The target is the potassium transporter Trk from Bacillales, possibly a single domain of it.

Target sequence: MDKSFAVFGLGRFGGTLVKAFHESGIEVIAVDKDEDKIKAYSDLATYAVRISQIDETTLNDMGVRNVNHAFVSFGDDLQASILTSLLLKDMGVPKVWTKSQNAHHTKVLEKIGVDRVIQPSHDVAKRIAKHIVSDKMIDFIELSDRYSIVEIEATPKIDGLTLQKLNLRVRYGCTIVGIQRGTEFNISPPVDEVIHEGDTLIIIGRNDDIDRFEKEGM

Starting minibinder, the first template: NEEDLTEEEVEQEYMDTYEVILELVIEYFEEKGDLALVARIRAEMAAAGDAEAIEKVALKFLKIFLNDN

Every structure and binding outcome here is predicted by computation; none has been measured.

## Candidate 1

Q: Binder Ala47, in helix 2, grazes target His131, while binder Asp50, in a loop, has no lasting contact. What follows from Ala47 to Asn with Asp50 to Gln?

A: A predicted loss, so the template stays. The candidate cannot be placed reliably on the target, which such sparse contacts do not explain.

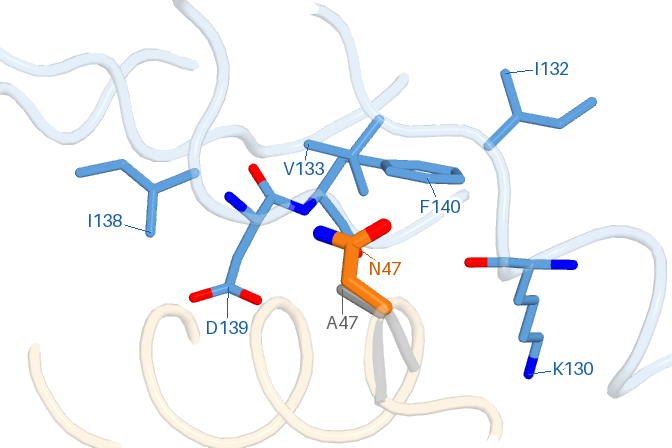
Ala47 to Asn overlaid on the template's pose, with the old side chain gray, the new one orange, and target residues, including Lys130 and Ile132, blue. Throughout, dashed lines are the polar contacts of just the one model drawn; a bond that most other predictions lack is treated as absent in the text.

## Candidate 2

Q: Binder Glu2 brushes target Arg12. Binder Phe65, in helix 3, lies against target Lys3, Phe5 and Ile26, its backbone hydrogen-bonded to Lys3. How do Glu2 to Asp and Phe65 to Ser fare?

A: Predicted binding is weaker, with no dependable pose. Small, polar serine probably cannot replace the ring's packing, though either substitution could contribute.

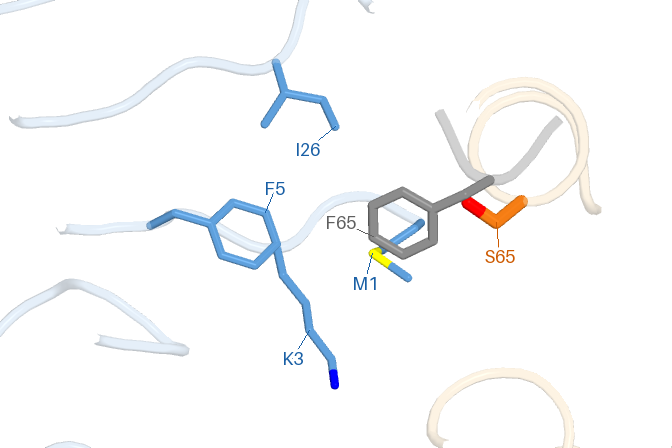
Phe65 to Ser, near target Lys3, Phe5 and Ile26.

## Candidate 3

Q: Binder Ile21, in helix 1, touches target Leu17; binder Leu62, in helix 3, meets target Ala20, Phe21, Ser24 and Ile26. What about Ile21 to Ala with Leu62 to Phe?

A: Predicted affinity falls sharply, and placement is uncertain. Alanine may leave a gap, while phenylalanine may crowd a largely nonpolar patch.

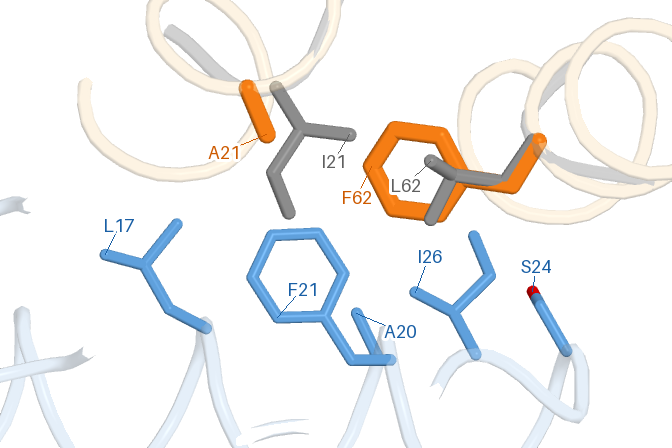
Ile21 to Ala and Leu62 to Phe, overlaid near target Leu17, Ala20 and Phe21.

## Candidate 4

Q: In binder helix 2, Ala43 has no regular partner and Ala47 skims target His131. What do Ala43 to Met and Ala47 to Lys do?

A: Predicted binding is about the same, and neither is kept. The pose shifts, with Met43 touching target Asp139 and Lys47 finding no stable partner. That added contact apparently offers little.

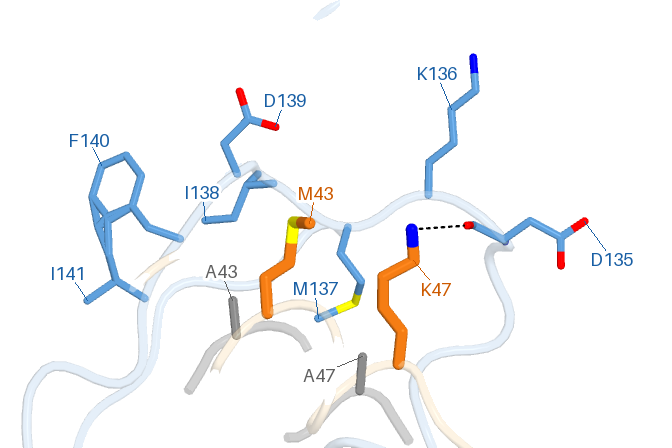
Ala43 to Met and Ala47 to Lys, beside target Asp135 through Ile141.

## Candidate 5

Q: Binder Glu31, in helix 1, forms a salt bridge with target Lys95, and binder Lys63 rests on target Ser24. Where do Glu31 to Ala and Lys63 to Ile lead?

A: To a large predicted loss, without a trustworthy pose. Alanine cannot pair with a charge, and isoleucine may suit the polar serine less well.

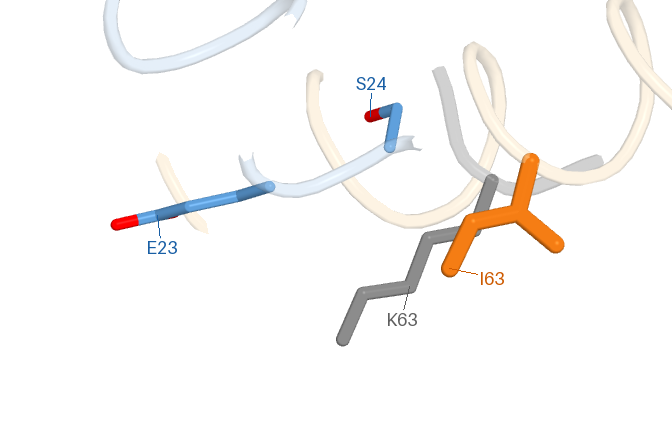
Lys63 to Ile, beside target Glu23 and Ser24.

## Candidate 6

Q: Binder Glu13, in helix 1, makes salt bridges with target Arg12 and Lys99; binder Arg40 just reaches target Phe185. What comes of Glu13 to Arg and Arg40 to Lys?

A: This is a far poorer predicted binder, with no clear placement. Charge reversal is the likely cause, since it sets arginine against two positive side chains.

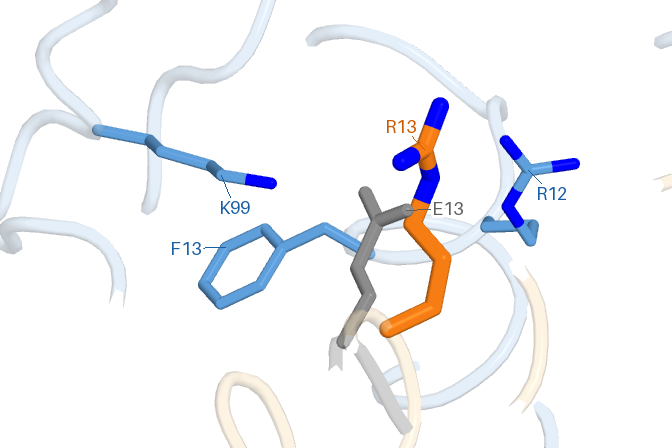
Glu13 to Arg, overlaid near target Arg12, Phe13 and Lys99.

## Candidate 7

Q: In binder helix 1, Val10 touches target Arg12, and Val20 sits among target Phe13, Phe71, Trp97 and Ile118. How do Val10 to Tyr and Val20 to Phe compare?

A: Predicted binding is much weaker, and the pose is unresolved. The hydrophobic pocket around binder position 20 may be too tight for a ring.

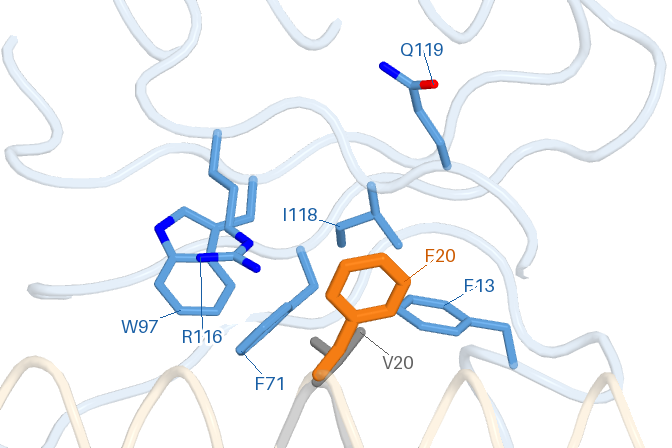
Val20 to Phe, overlaid among target Phe13, Phe71, Trp97 and Ile118.

## Candidate 8

Q: Binder Glu13 pairs with target Arg12 and Lys99, while binder Ile54, in helix 3, has no consistent target contact. What about Glu13 to Asp with Ile54 to Leu?

A: A large predicted gain, and both substitutions enter the template. The pose shifts: Asp13 keeps the bridge to target Arg12, loses Lys99 and hydrogen-bonds to His122. The shorter acid may seat the helix better, though Leu54 could help indirectly.

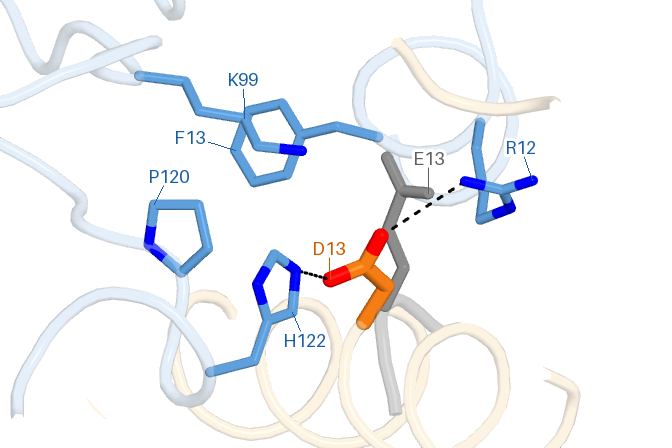
Glu13 to Asp, with target Arg12, Lys99 and His122.

## Candidate 9

Q: In binder helix 1, Tyr14 leans on target Arg12, and Asp16 hydrogen-bonds to target Ser121, including its backbone. What follows from Tyr14 to Ser and Asp16 to His?

A: Predicted affinity falls far below the new template's, leaving no reliable pose. Histidine may not reproduce aspartate's hydrogen bonds, and serine offers arginine little surface.

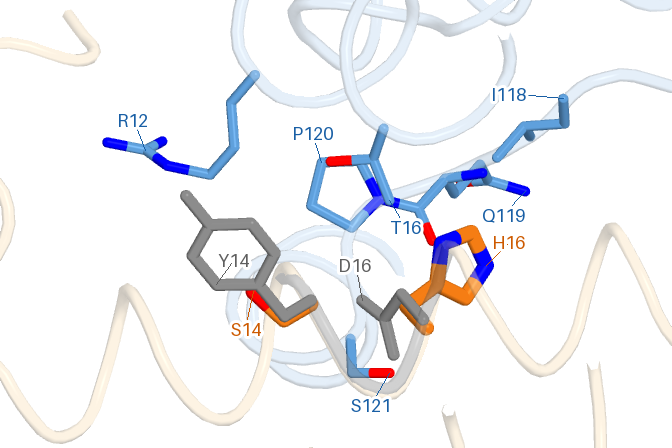
Tyr14 to Ser and Asp16 to His, overlaid near target Arg12 and Ser121.

## Candidate 10

Q: Along the same binder helix, Thr17 nestles against target Phe13, Thr16 and Leu17, and Tyr28 touches target Lys3. How do Thr17 to Glu and Tyr28 to Asn fare?

A: The predicted loss is large and the placement doubtful. Glutamate probably puts a charge into mostly nonpolar surroundings, while asparagine gives up the ring's packing.

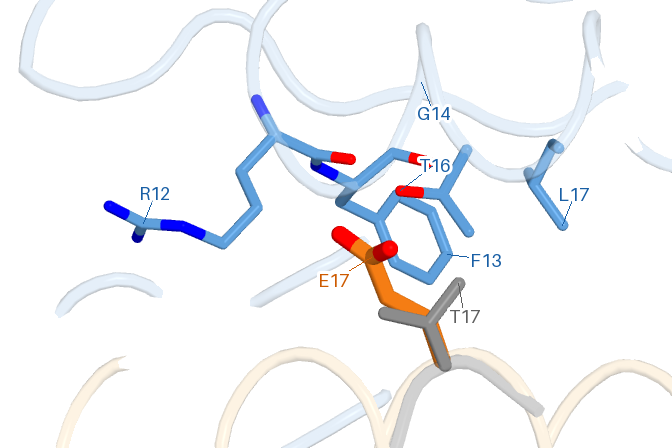
Thr17 to Glu, overlaid near target Phe13, Thr16 and Leu17.

## Candidate 11

Q: Binder Glu27, in helix 1, forms salt bridges with target Lys95 and Arg116; binder Leu62 covers the patch around target Phe21. What do Glu27 to Leu and Leu62 to Val do?

A: They make a much poorer predicted binder, with no settled pose. Leucine forfeits the charge pairing, and valine may fall short of the patch.

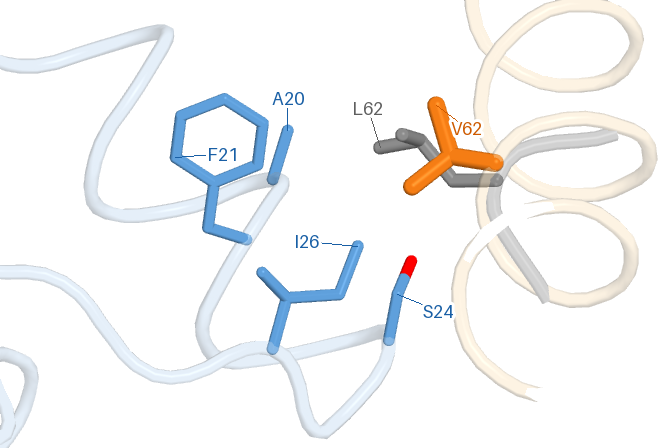
Leu62 to Val, overlaid near target Ala20, Phe21, Ser24 and Ile26.

## Candidate 12

Q: Binder Glu2, in the opening loop, now rests on target Arg12, and binder Thr17 meets target Phe13, Thr16 and Leu17. What about Glu2 to Arg with Thr17 to Ile?

A: Predicted binding is far weaker, and no convincing pose emerges. Arginine may repel target Arg12. Isoleucine, like glutamate earlier, is larger than threonine, so space may be limiting.

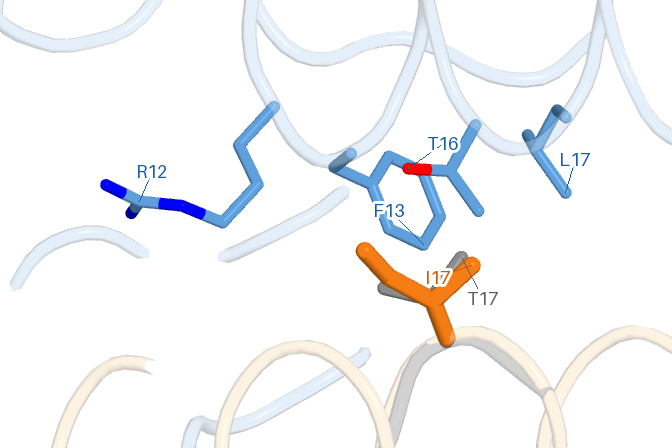
Thr17 to Ile, overlaid near target Phe13, Thr16 and Leu17.

## Candidate 13

Q: Binder Leu5, in that loop, grazes target Arg12 and His122; binder Glu31 pairs with target Lys95. Where do Leu5 to Tyr and Glu31 to His lead?

A: Predicted affinity falls. Tyr5 settles against target His122, but His31 holds no partner, and binder Leu24 loses target Phe21. Those losses seem to outweigh the new packing.

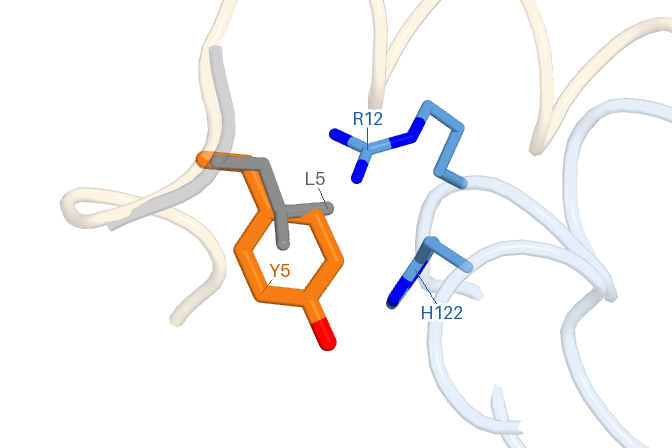
Leu5 to Tyr, beside target Arg12 and His122.

## Candidate 14

Q: Binder Tyr28 contacts target Lys3, and binder Leu62 meets target Ala20, Phe21, Ser24 and Ile26. What comes of Tyr28 to Gly and Leu62 to Glu?

A: A steep predicted loss, with the pose undetermined. Glycine may loosen the helix, and burying glutamate on this patch is probably costly.

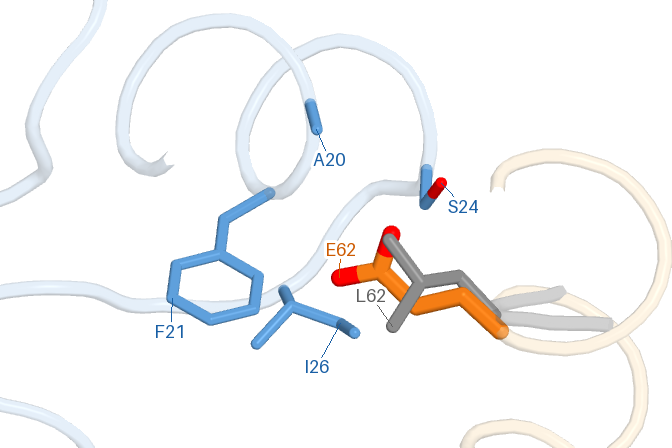
Leu62 to Glu, overlaid near target Ala20, Phe21, Ser24 and Ile26.

## Candidate 15

Q: Binder Glu2 touches target Arg12, and binder Phe65 spans target Lys3, Phe5 and Ile26. How do Glu2 to Ile and Phe65 to Ile compare?

A: Predicted binding is much weaker, without a credible placement. Alongside the serine result, this suggests the ring's shape matters, although both candidates also replace binder Glu2.

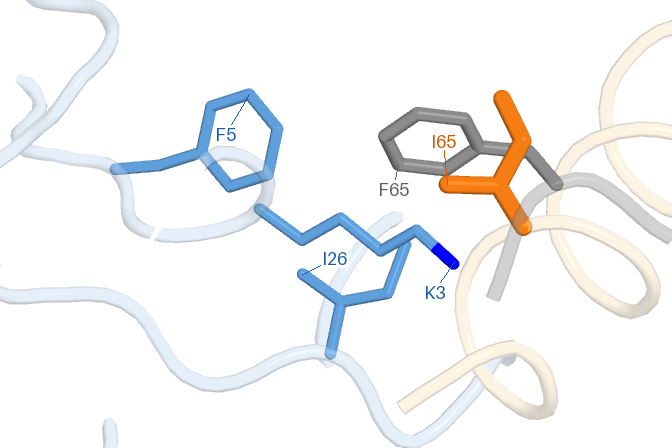
Phe65 to Ile, overlaid near target Lys3, Phe5 and Ile26.

## Candidate 16

Q: Binder Tyr14 lies against target Arg12, and binder Val20 occupies the pocket beside target Trp97. What follows from Tyr14 to Phe and Val20 to Leu?

A: Predicted affinity falls steeply, and the pose is uncertain. Leucine may overfill the pocket, as suspected for phenylalanine, but the missing tyrosine hydroxyl could also matter.

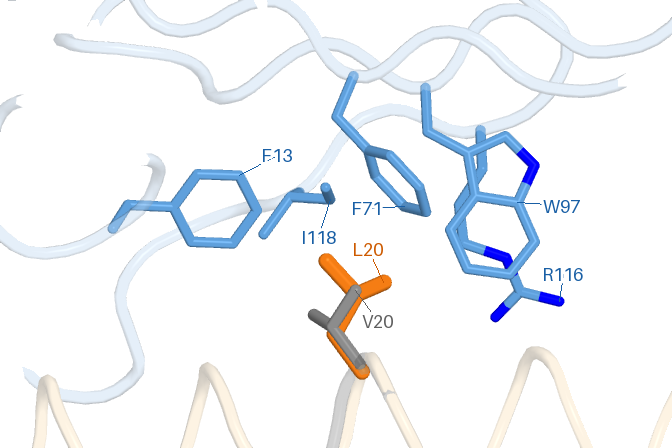
Val20 to Leu, overlaid among target Phe13, Phe71, Trp97 and Ile118.

## Candidate 17

Q: Binder Glu27 pairs with target Lys95 and Arg116; binder Leu59, in helix 3, touches target Ala20 and Glu23. What about Glu27 to Leu with Leu59 to Phe?

A: This is a far poorer predicted binder that cannot be reliably placed. It shares Glu27 to Leu with candidate 11, pointing toward the lost salt bridges.

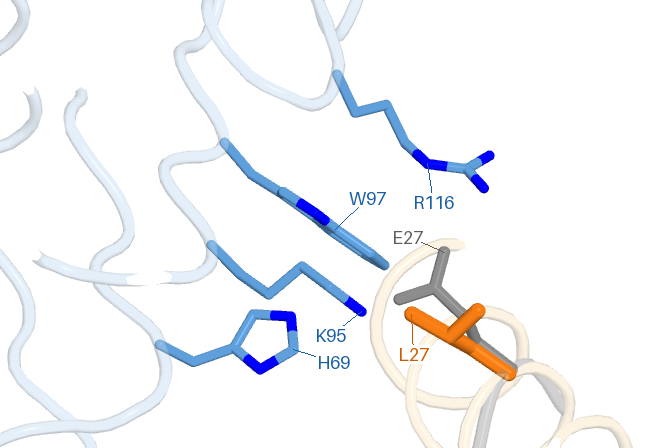
Glu27 to Leu, overlaid near target Lys95 and Arg116.

## Candidate 18

Q: Binder Leu59 touches target Ala20 and Glu23. Binder Leu66 meets target Gly25 and Ile26, its backbone hydrogen-bonded to target Lys3. How do Leu59 to Phe and Leu66 to Gly fare?

A: Predicted binding is stronger, and both join the template. Phe59 keeps the same partners, while Gly66 only brushes target Lys3 and Ile26. Binder Leu5 gains packing against target His122, and binder Lys63 leaves target Ser24. The ring may cover its site better, but neither substitution is tested alone. Glu27 to Leu now looks likelier to explain candidate 17.

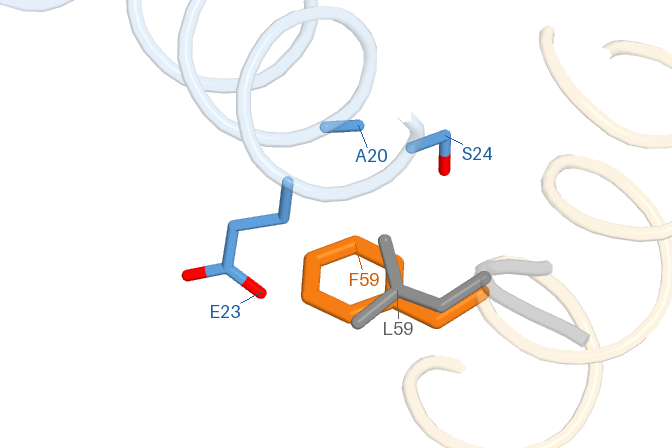
Leu59 to Phe, beside target Ala20, Glu23 and Ser24.

## What the predictions favor

Candidate 18 is the best overall and a far better predicted binder than the start. It carries Glu13 to Asp, Ile54 to Leu, Leu59 to Phe and Leu66 to Gly.

Final sequence: NEEDLTEEEVEQDYMDTYEVILELVIEYFEEKGDLALVARIRAEMAAAGDAEALEKVAFKFLKIFGNDN

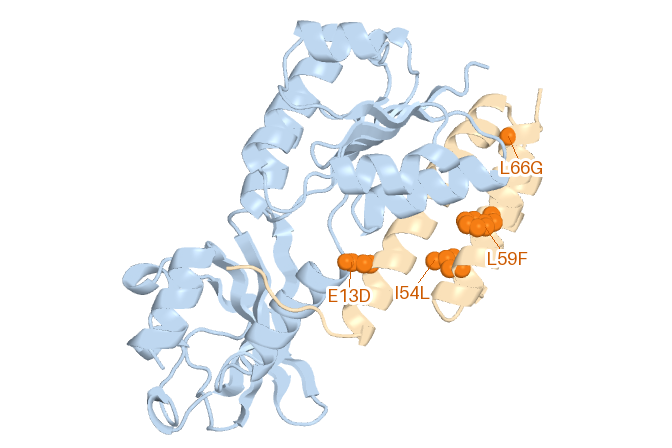
The final complex, with the target pale blue, the binder pale orange and side chains that differ from the start as orange spheres.

Because substitutions come in pairs, preferences at single positions are inferences. The predictions favor a closely fitted, mostly nonpolar center on binder helix 1: compact Thr17 and Val20 against target Phe13 and its neighbors, with Ile21 and Leu24 extending the packing. On helix 3, they favor leucine at 62 against target Phe21 and a ring at 65 against target Phe5, and they accommodate Phe59 together with Gly66.

Around that center, they favor acids on the binder: Asp13 for target Arg12 and His122, Asp16 for target Ser121, Glu27 for target Lys95 and Arg116, and Glu31 for target Lys95. They argue against a positive charge at binder position 13, extra bulk at 17 or 20, a change of size or charge at 62, losing the ring at 65, and removing the acids that face the target's basic residues.